The target is a nucleotide-binding protein from Paracidobacterium acidisoli, possibly just one domain of it: MSTETEKGLVIDANILIRAVFGRRVRRILETSDKAVFCCPEFCIEEARKRIPVIAERQSRDRHLSLLALDKVSLLITPVQEDFYQSLYADANARIASRDPDDWPIVATALFLNLAIWTEDLDFFGCGLPTWTTDRVEIYLRD

The starting binder is a nanobody: QVQLVETGGGLVQPGGSLRLSCTASGFFSTKAFRTWYRQAPGKQRELVAVIRQEPGFTNYTDSVRGRFTISRDNTKNMVYLQMNSLKPEDTAVYYCNVGLSSSWGQGTQVTVSS

Predicted starting complex, target first:
Amino acid sequence: MSTETEKGLVIDANILIRAVFGRRVRRILETSDKAVFCCPEFCIEEARKRIPVIAERQSRDRHLSLLALDKVSLLITPVQEDFYQSLYADANARIASRDPDDWPIVATALFLNLAIWTEDLDFFGCGLPTWTTDRVEIYLRD
Amino acid sequence: QVQLVETGGGLVQPGGSLRLSCTASGFFSTKAFRTWYRQAPGKQRELVAVIRQEPGFTNYTDSVRGRFTISRDNTKNMVYLQMNSLKPEDTAVYYCNVGLSSSWGQGTQVTVSS
Repeated sequence: MSTETEKGLVIDANILIRAVFGRRVRRILETSDKAVFCCPEFCIEEARKRIPVIAERQSRDRHLSLLALDKVSLLITPVQEDFYQSLYADANARIASRDPDDWPIVATALFLNLAIWTEDLDFFGCGLPTWTTDRVEIYLRD
Repeated sequence: QVQLVETGGGLVQPGGSLRLSCTASGFFSTKAFRTWYRQAPGKQRELVAVIRQEPGFTNYTDSVRGRFTISRDNTKNMVYLQMNSLKPEDTAVYYCNVGLSSSWGQGTQVTVSS
């Protein structure tokens, strides 16, 4: 059967950062043309703030690392708060966390009916499908 | 570099209907979500509708739910917004978008006036 199936994943800022500094996450993003990758819009700014610090610690060029973020961000669909803000109560109850940065990812996934790609255990048990990098290619394979 | 062309706007009376169309061309992912936004004079641009092809999924802002329907034709790379039961509050320039990006066309004017 040659029916094309669109898959989608909401990612967090850590996945964006991993894509800048590592090959595995970036390769998955670049080669998974059957899938949509998105994140709450603020996650891109969060990554932009953290990347210079991480680059210095790894003896990498700050400017080139930020340019890599710009390139990676072209593969990601940012989601403005207006899309998901009305889902705050549901999303917050699901994550059982006090970190406001976590609920927008859940709310975005609820609004768009998508799974979550993250390494953060806080999303475990939130009631939405959650994939780690080691396993996400299984989800994308279909 | 995506180019977006919105058409189908016009002047209608309250309670009327319009069908907006969107053509996207240039470099963009065909897997990207497609959206409609609108902007009234002096107001911020606001989301109206979003569509994903597979699994089939749509969502709407509350003010248009039940009155507007977003759809797409992937073979023609077209996105539509069927607007029924129009109200004066729907008066705005309507814009389509690809992947919820910040790239914008010129939009199409919808005016609902008695």

The target site spans strands (including Val36, Cys38 and Thr77), helices (including Phe83, Phe111 and Leu112) and loops (including Thr3 to Glu6, Asn113 and Leu114). Residues are numbered sequentially along each chain, without an antibody numbering scheme. Every structure and outcome here comes from a computer model, and nothing is measured in a lab. Each trial mutates the template, meaning the best design so far.

What happens with T35S in the binder's CDR1 loop, plus V50W and E54F in CDR2? Predicted binding is reduced. The mutations remove a methyl group, add two aromatic rings and delete a charge, but the model places neither this variant nor the starting design reliably, so contacts cannot explain the result.

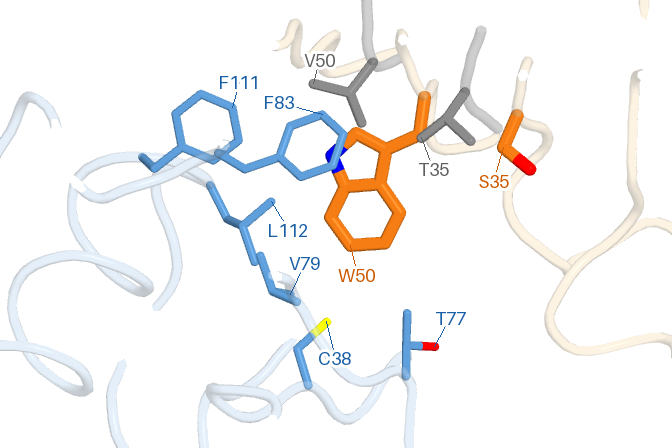
V50W and T35S near target Cys38, Phe83, Phe111 and Leu112, with old side chains gray, new ones orange and target residues blue. Throughout, dashed lines are the polar contacts of just the one model drawn; the text counts only contacts that most of the models share.

How about T30N in CDR1 with P55T in CDR2? The pair is predicted to bind better and becomes the template. The model now settles on a pose, though neither new residue keeps a consistent contact with the target. Replacing proline may free the CDR2 backbone, but that is conjecture.

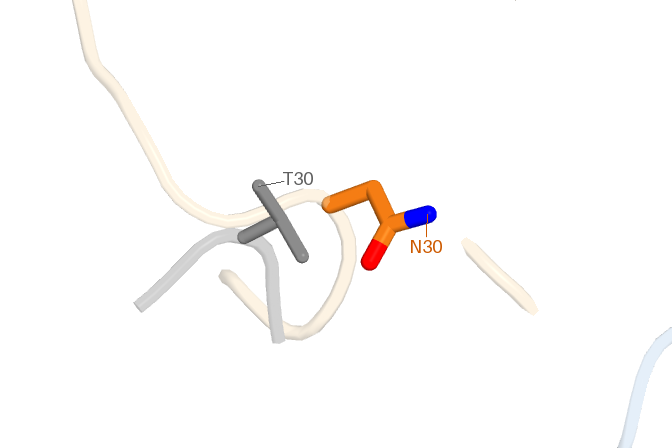
T30N, with no target residue close enough to draw.

What does G99N do in CDR3? Computed binding goes down. Gly99 has no regular partner, and Asn99 only grazes target Thr77 and Pro78. Binder Lys31 and Thr55 gain hydrogen bonds, but Arg52 loses its bond to the target's Glu6 backbone, Glu54 leaves Glu6, and Phe57 leaves target Phe111. Those losses may outweigh the gains.

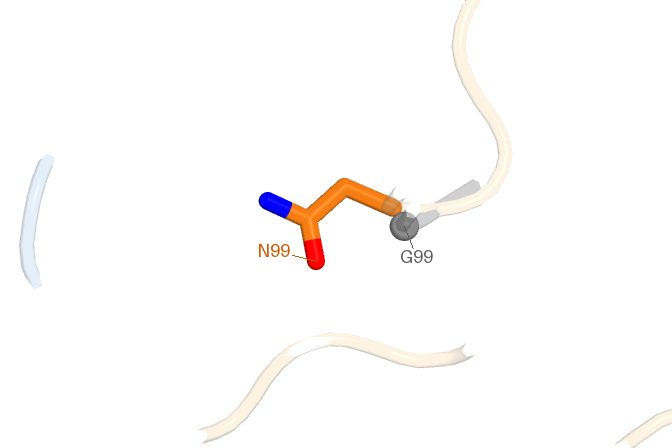
G99N, with the old binder laid onto the new pose and no target residue in range.

Suppose we combine K31F in CDR1 with R52N and Q53L in CDR2? The result is a poorer predicted binder, with no reliable placement. In the template, Lys31 hydrogen-bonds to the target's Asp33 backbone and rests against Val36, while Arg52 holds target Glu6 by a salt bridge and a bond to its backbone. Gln53 has no lasting contact. Removing both positive charges may leave this pose unanchored.

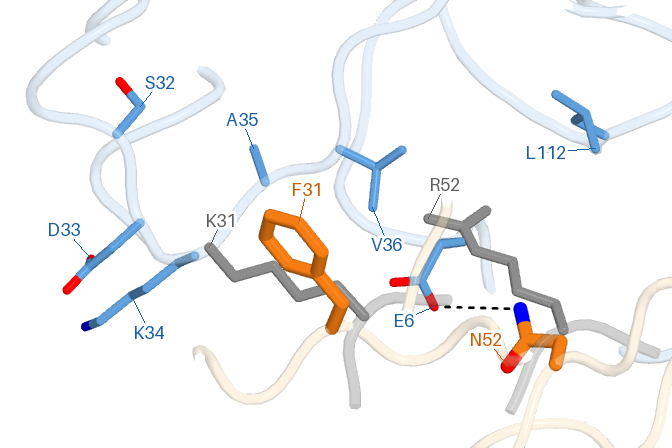
K31F and R52N near target Glu6, Asp33, Val36 and Leu112.

Where does F57S in CDR2 lead when paired with G99N? Predicted binding is reduced. Phe57 lies against target Phe111, Leu112 and Asn113, whereas the small, polar Ser57 bonds to Glu6 in a shifted pose. Asn99 again only brushes target Thr77 and Pro78, and binder Leu47 leaves target Phe83. The new bond seems a poor exchange for hydrophobic contact.

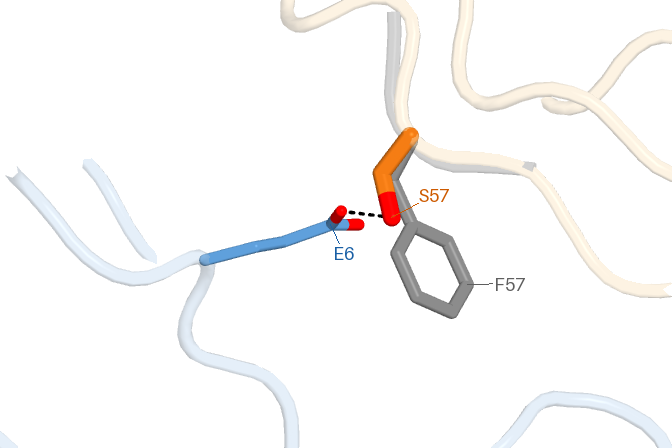
F57S beside target Glu6, with the old binder laid onto the new pose.

And K31F with R52N, leaving Gln53 alone? This too is predicted to bind worse. The template's links to target Asp33 and Glu6 give way to an uncertain pose, so Q53L is not needed for the decline. We cannot tell how the two remaining mutations share the cost.

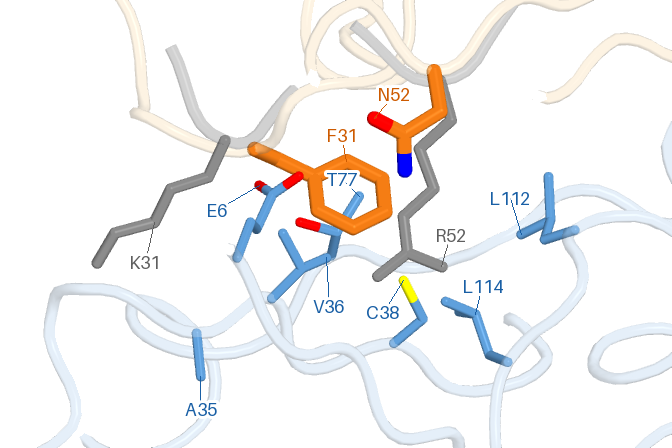
K31F and R52N laid onto the template's pose, near target Glu6, Val36 and Leu112.

What comes of changing all three loops with A32L, E54D and G99N? Predicted binding is greatly improved, and this becomes the template. The pose shifts. Where Ala32 only skims target Glu6, Leu32 nestles against Thr5 and Val36 and bonds to Glu6 through its own backbone. The shorter Asp54 meets target Thr5 instead of Glu6, perhaps easing repulsion between acids.

Binder Asn99 now hydrogen-bonds to target Glu6, Asn30 pairs backbone to backbone with it, and Lys31 supplies a salt bridge, while Arg52 moves to target Asn113. No single mutation can take the credit, but since G99N alone lowers predicted binding, its companions evidently matter.

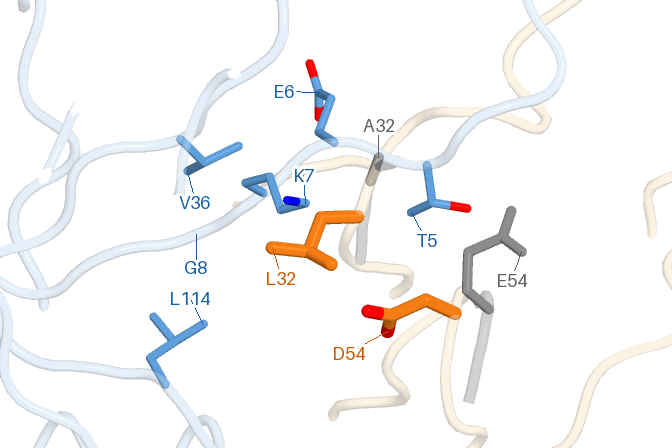
A32L and E54D near target Thr5, Glu6, Val36 and Leu114, with the old binder laid onto the new pose.

How does the binder respond to S29W in CDR1, with D54N and F57G in CDR2? Computed binding goes down sharply. Ser29 scarcely meets target Thr5, while Trp29 reaches Thr3, and Asn54 keeps the contact with Thr5. Gly57, lacking a side chain, gives up target Phe111, Leu112 and Asn113. Binder Leu32 and Arg52 also lose hydrogen bonds, so the interface appears loosened in several places.

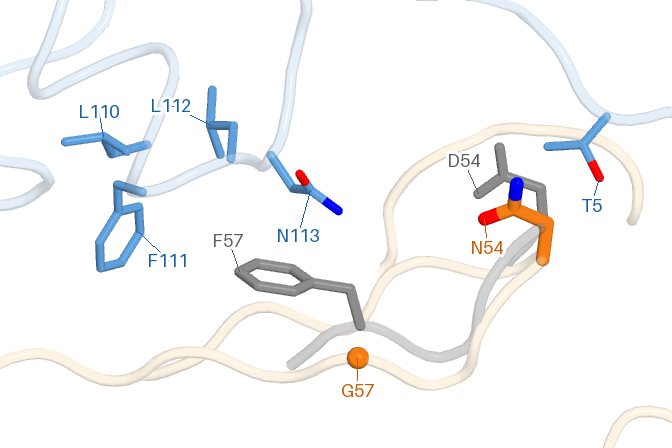
F57G and D54N near target Thr5, Phe111, Leu112 and Asn113.

What about L32G in CDR1, with N99H and L100Y in CDR3? By the model, this variant is far less likely to bind. Gly32 retains only a faint touch on target Val36. His99 bonds to target Thr77 instead of Glu6, and Tyr100 moves from Thr77 to Val79 and Phe83. In the shifted pose, binder Asn30 and Lys31 also release Glu6, a loss the new aromatic contacts apparently cannot offset.

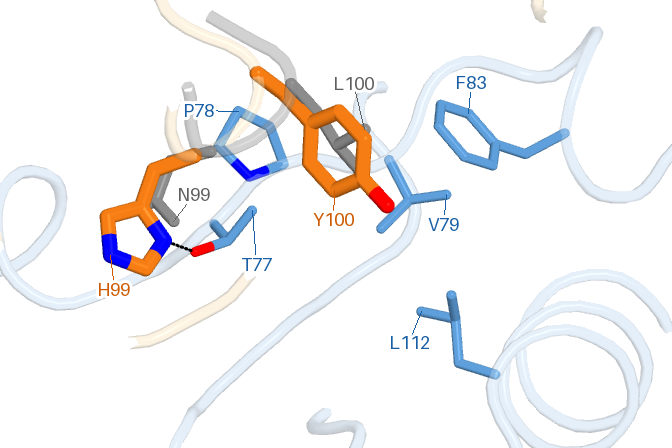
L100Y and N99H near target Thr77, Val79 and Phe83, with the old binder laid onto the new pose.

What does F57S do on its own? Predicted binding is reduced. Serine just reaches target Asn113, where the ring covers Phe111, Leu112 and Asn113. Binder Arg52 also loses a bond to Asn113, and Leu32 leaves target Thr5. This isolated change suggests that a large side chain at 57 both covers the target and steadies its neighbours.

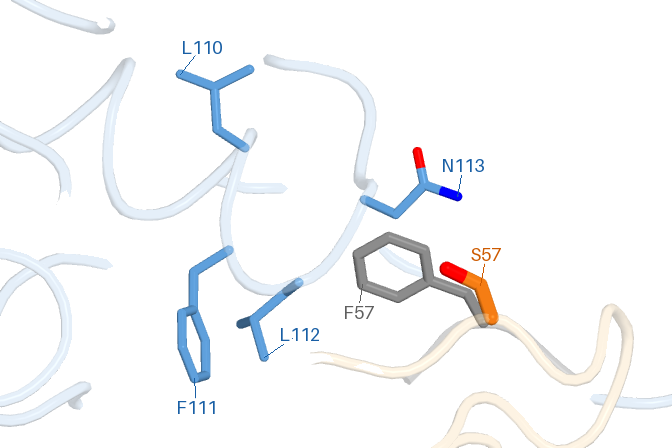
F57S beside target Leu110, Phe111, Leu112 and Asn113.

Now what of F33S in CDR1, with T55L and N59W in CDR2? The variant is a much poorer predicted binder and cannot be placed with confidence. In the template, Phe33 sits against target Leu112 and Leu114, Thr55 grazes Asn113, and Asn59 rests against Phe111 and bonds to its backbone. Serine probably leaves the leucines uncovered, and tryptophan may be too bulky to replace the amide.

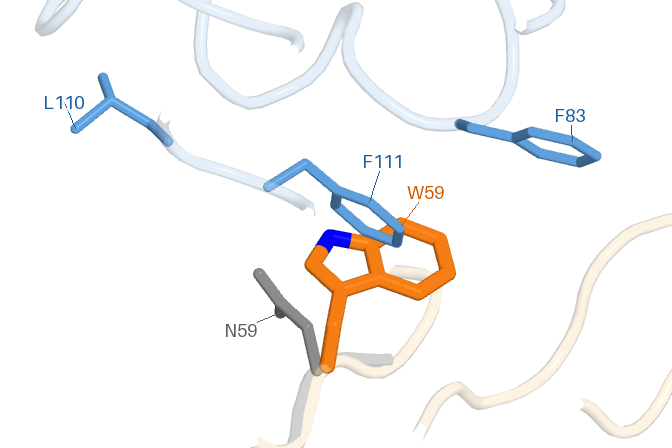
N59W laid onto the template's pose, near target Phe83, Leu110 and Phe111.

How do F27L in CDR1, R52H in CDR2 and N99F in CDR3 fare together? They are predicted to bind far worse. Leu27 loses target Met1, and His52 trades the bonds to target Asn113 for a light touch on Thr5. Phe99 lies against target Thr77, Phe83 and Leu112, but its side chain cannot hydrogen-bond to Glu6. The pose shifts and binder Asn30 and Lys31 let go of Glu6, suggesting that hydrophobic gains here do not replace the polar network.

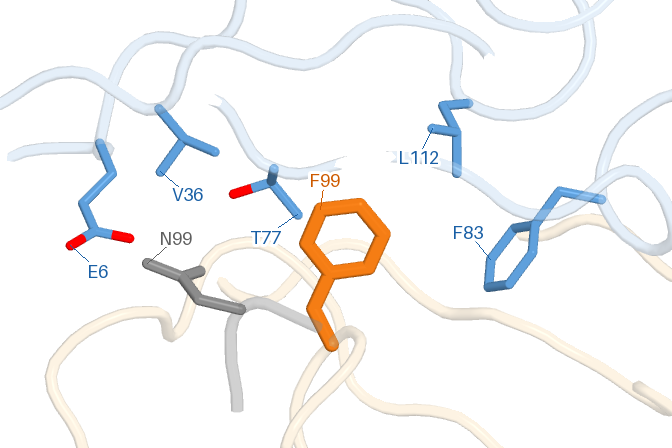
N99F among target Glu6, Thr77, Phe83 and Leu112.

What follows from F27Y and F33Y in CDR1, with L100M in CDR3? Computed binding goes down steeply. Tyr27 loses target Met1. Tyr33 gains a bond to the target's Leu112 backbone but leaves Leu114, and Met100 reaches Phe83 and Leu112 as well as Thr77. These are modest chemical changes, yet binder Asn30 and Lys31 again lose Glu6, which may be the main cost.

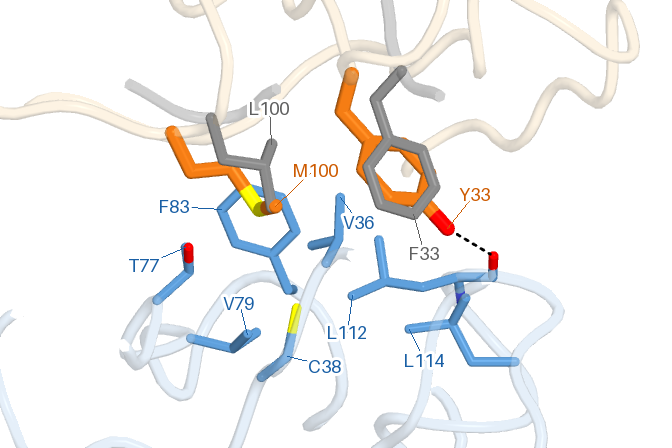
F33Y and L100M near target Thr77, Phe83, Leu112 and Leu114.

What if we make F57M in CDR2 and L100I in CDR3? Predicted binding is greatly reduced. Met57 keeps target Leu112 and Asn113 but misses Phe111, Ile100 still meets Thr77, and binder Arg52 loses a bond to Asn113. Side-chain shape may matter beyond hydrophobicity, although these small contact changes do not account for so large a drop.

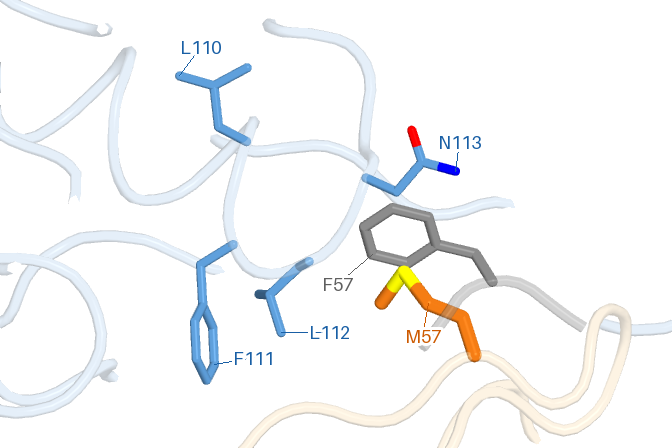
F57M beside target Phe111, Leu112 and Asn113.

What is the effect of L32F in CDR1 with D54S in CDR2? The design is much less likely to bind, by the model. Phe32 keeps none of leucine's contacts with target Thr5, Glu6 and Val36. Ser54 moves from Thr5 to bond with Glu6, but binder Asn30 and Lys31 lose their hold on it. The ring may simply not fit where leucine does.

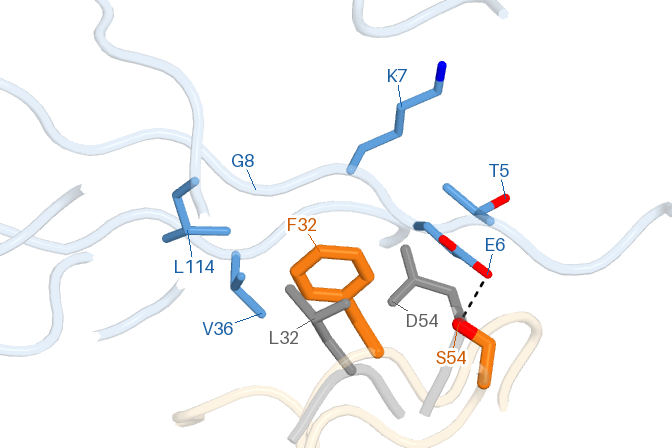
L32F and D54S near target Thr5, Glu6 and Val36.

Where do we get with F27L in CDR1, plus R52K and D54K in CDR2? This is a far poorer predicted binder. Leu27 again loses target Met1. Lys52 bonds to the target backbone at Leu112 and Asn113, and Lys54 leaves Thr5 to bond with Glu6 through its own backbone. Binder Asn30 and Lys31 lose Glu6, so placing another positive charge near this acid does not by itself preserve the network.

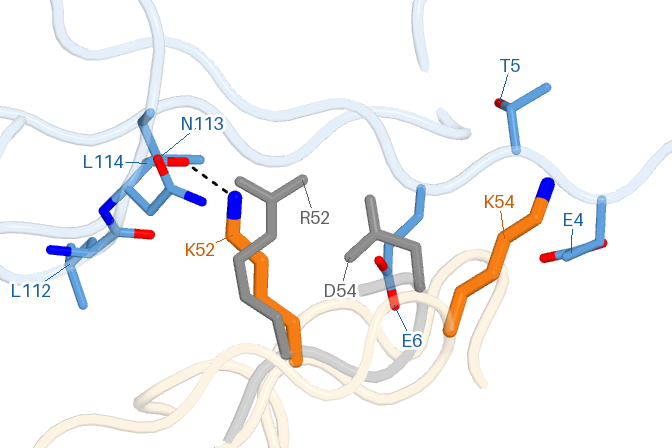
R52K and D54K near target Thr5, Glu6, Leu112 and Asn113.

What does R52N do alone in CDR2? Predicted binding is improved, and the mutation joins the template. Arg52 bonds only to target Asn113, whereas the compact Asn52 bonds to the backbone of both Leu112 and Asn113. Binder Thr55 gains a bond to Asn113 and Asn30 reaches target Thr3, although Leu32 and Asp54 leave Thr5 and Phe57 leaves Phe111.

Lys52 makes similar backbone bonds, so the benefit may lie in making them while the Glu6 network stays intact. The earlier R52N trials also change Lys31, and use a template in which Arg52 holds Glu6, which may explain their different outcome.

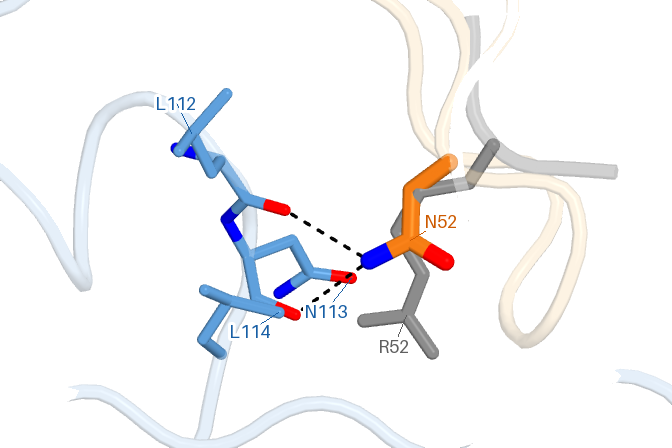
R52N beside target Leu112, Asn113 and Leu114.

The best design overall carries T30N, A32L, R52N, E54D, P55T and G99N. It has a confidently modelled interface and is predicted to bind far better than the start: QVQLVETGGGLVQPGGSLRLSCTASGFFSNKLFRTWYRQAPGKQRELVAVINQDTGFTNYTDSVRGRFTISRDNTKNMVYLQMNSLKPEDTAVYYCNVNLSSSWGQGTQVTVSS

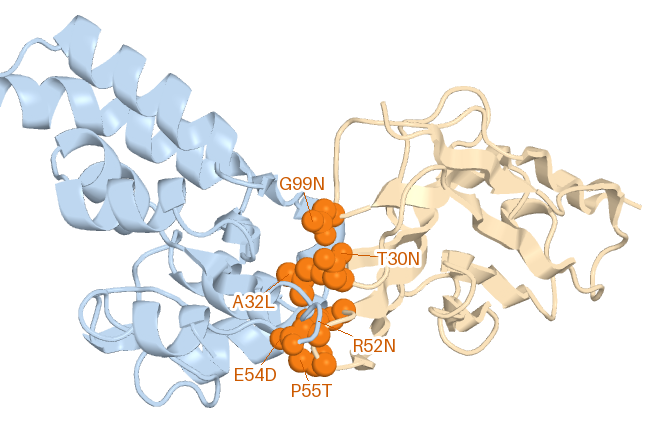
The whole final complex, with the target pale blue, the binder pale orange and side chains that differ from the start as orange spheres.

So what does this target want? The predictions favor surrounding its Glu6 with backbone hydrogen bonds from binder positions 30 and 32, a positive Lys31 and a polar Asn99. They favor hydrophobic cover alongside: Leu32 on target Val36, Phe33 on Cys38, Leu112 and Leu114, and Leu100 on Thr77 and Phe83. Binder Val50 and framework residues Tyr37 and Leu47, never tested singly, extend that cover over target Phe83, Phe111 and Leu112.

Along the target's Phe111 to Asn113 stretch, the predictions favor short hydrogen-bonding side chains at binder positions 52, 55 and 59, with an aromatic ring at 57. They disfavor shrinking Phe57 and, on the evidence of combined mutations only, putting glycine or phenylalanine at 32, replacing Phe27 or Phe33, or adding contacts at the expense of the Glu6 network.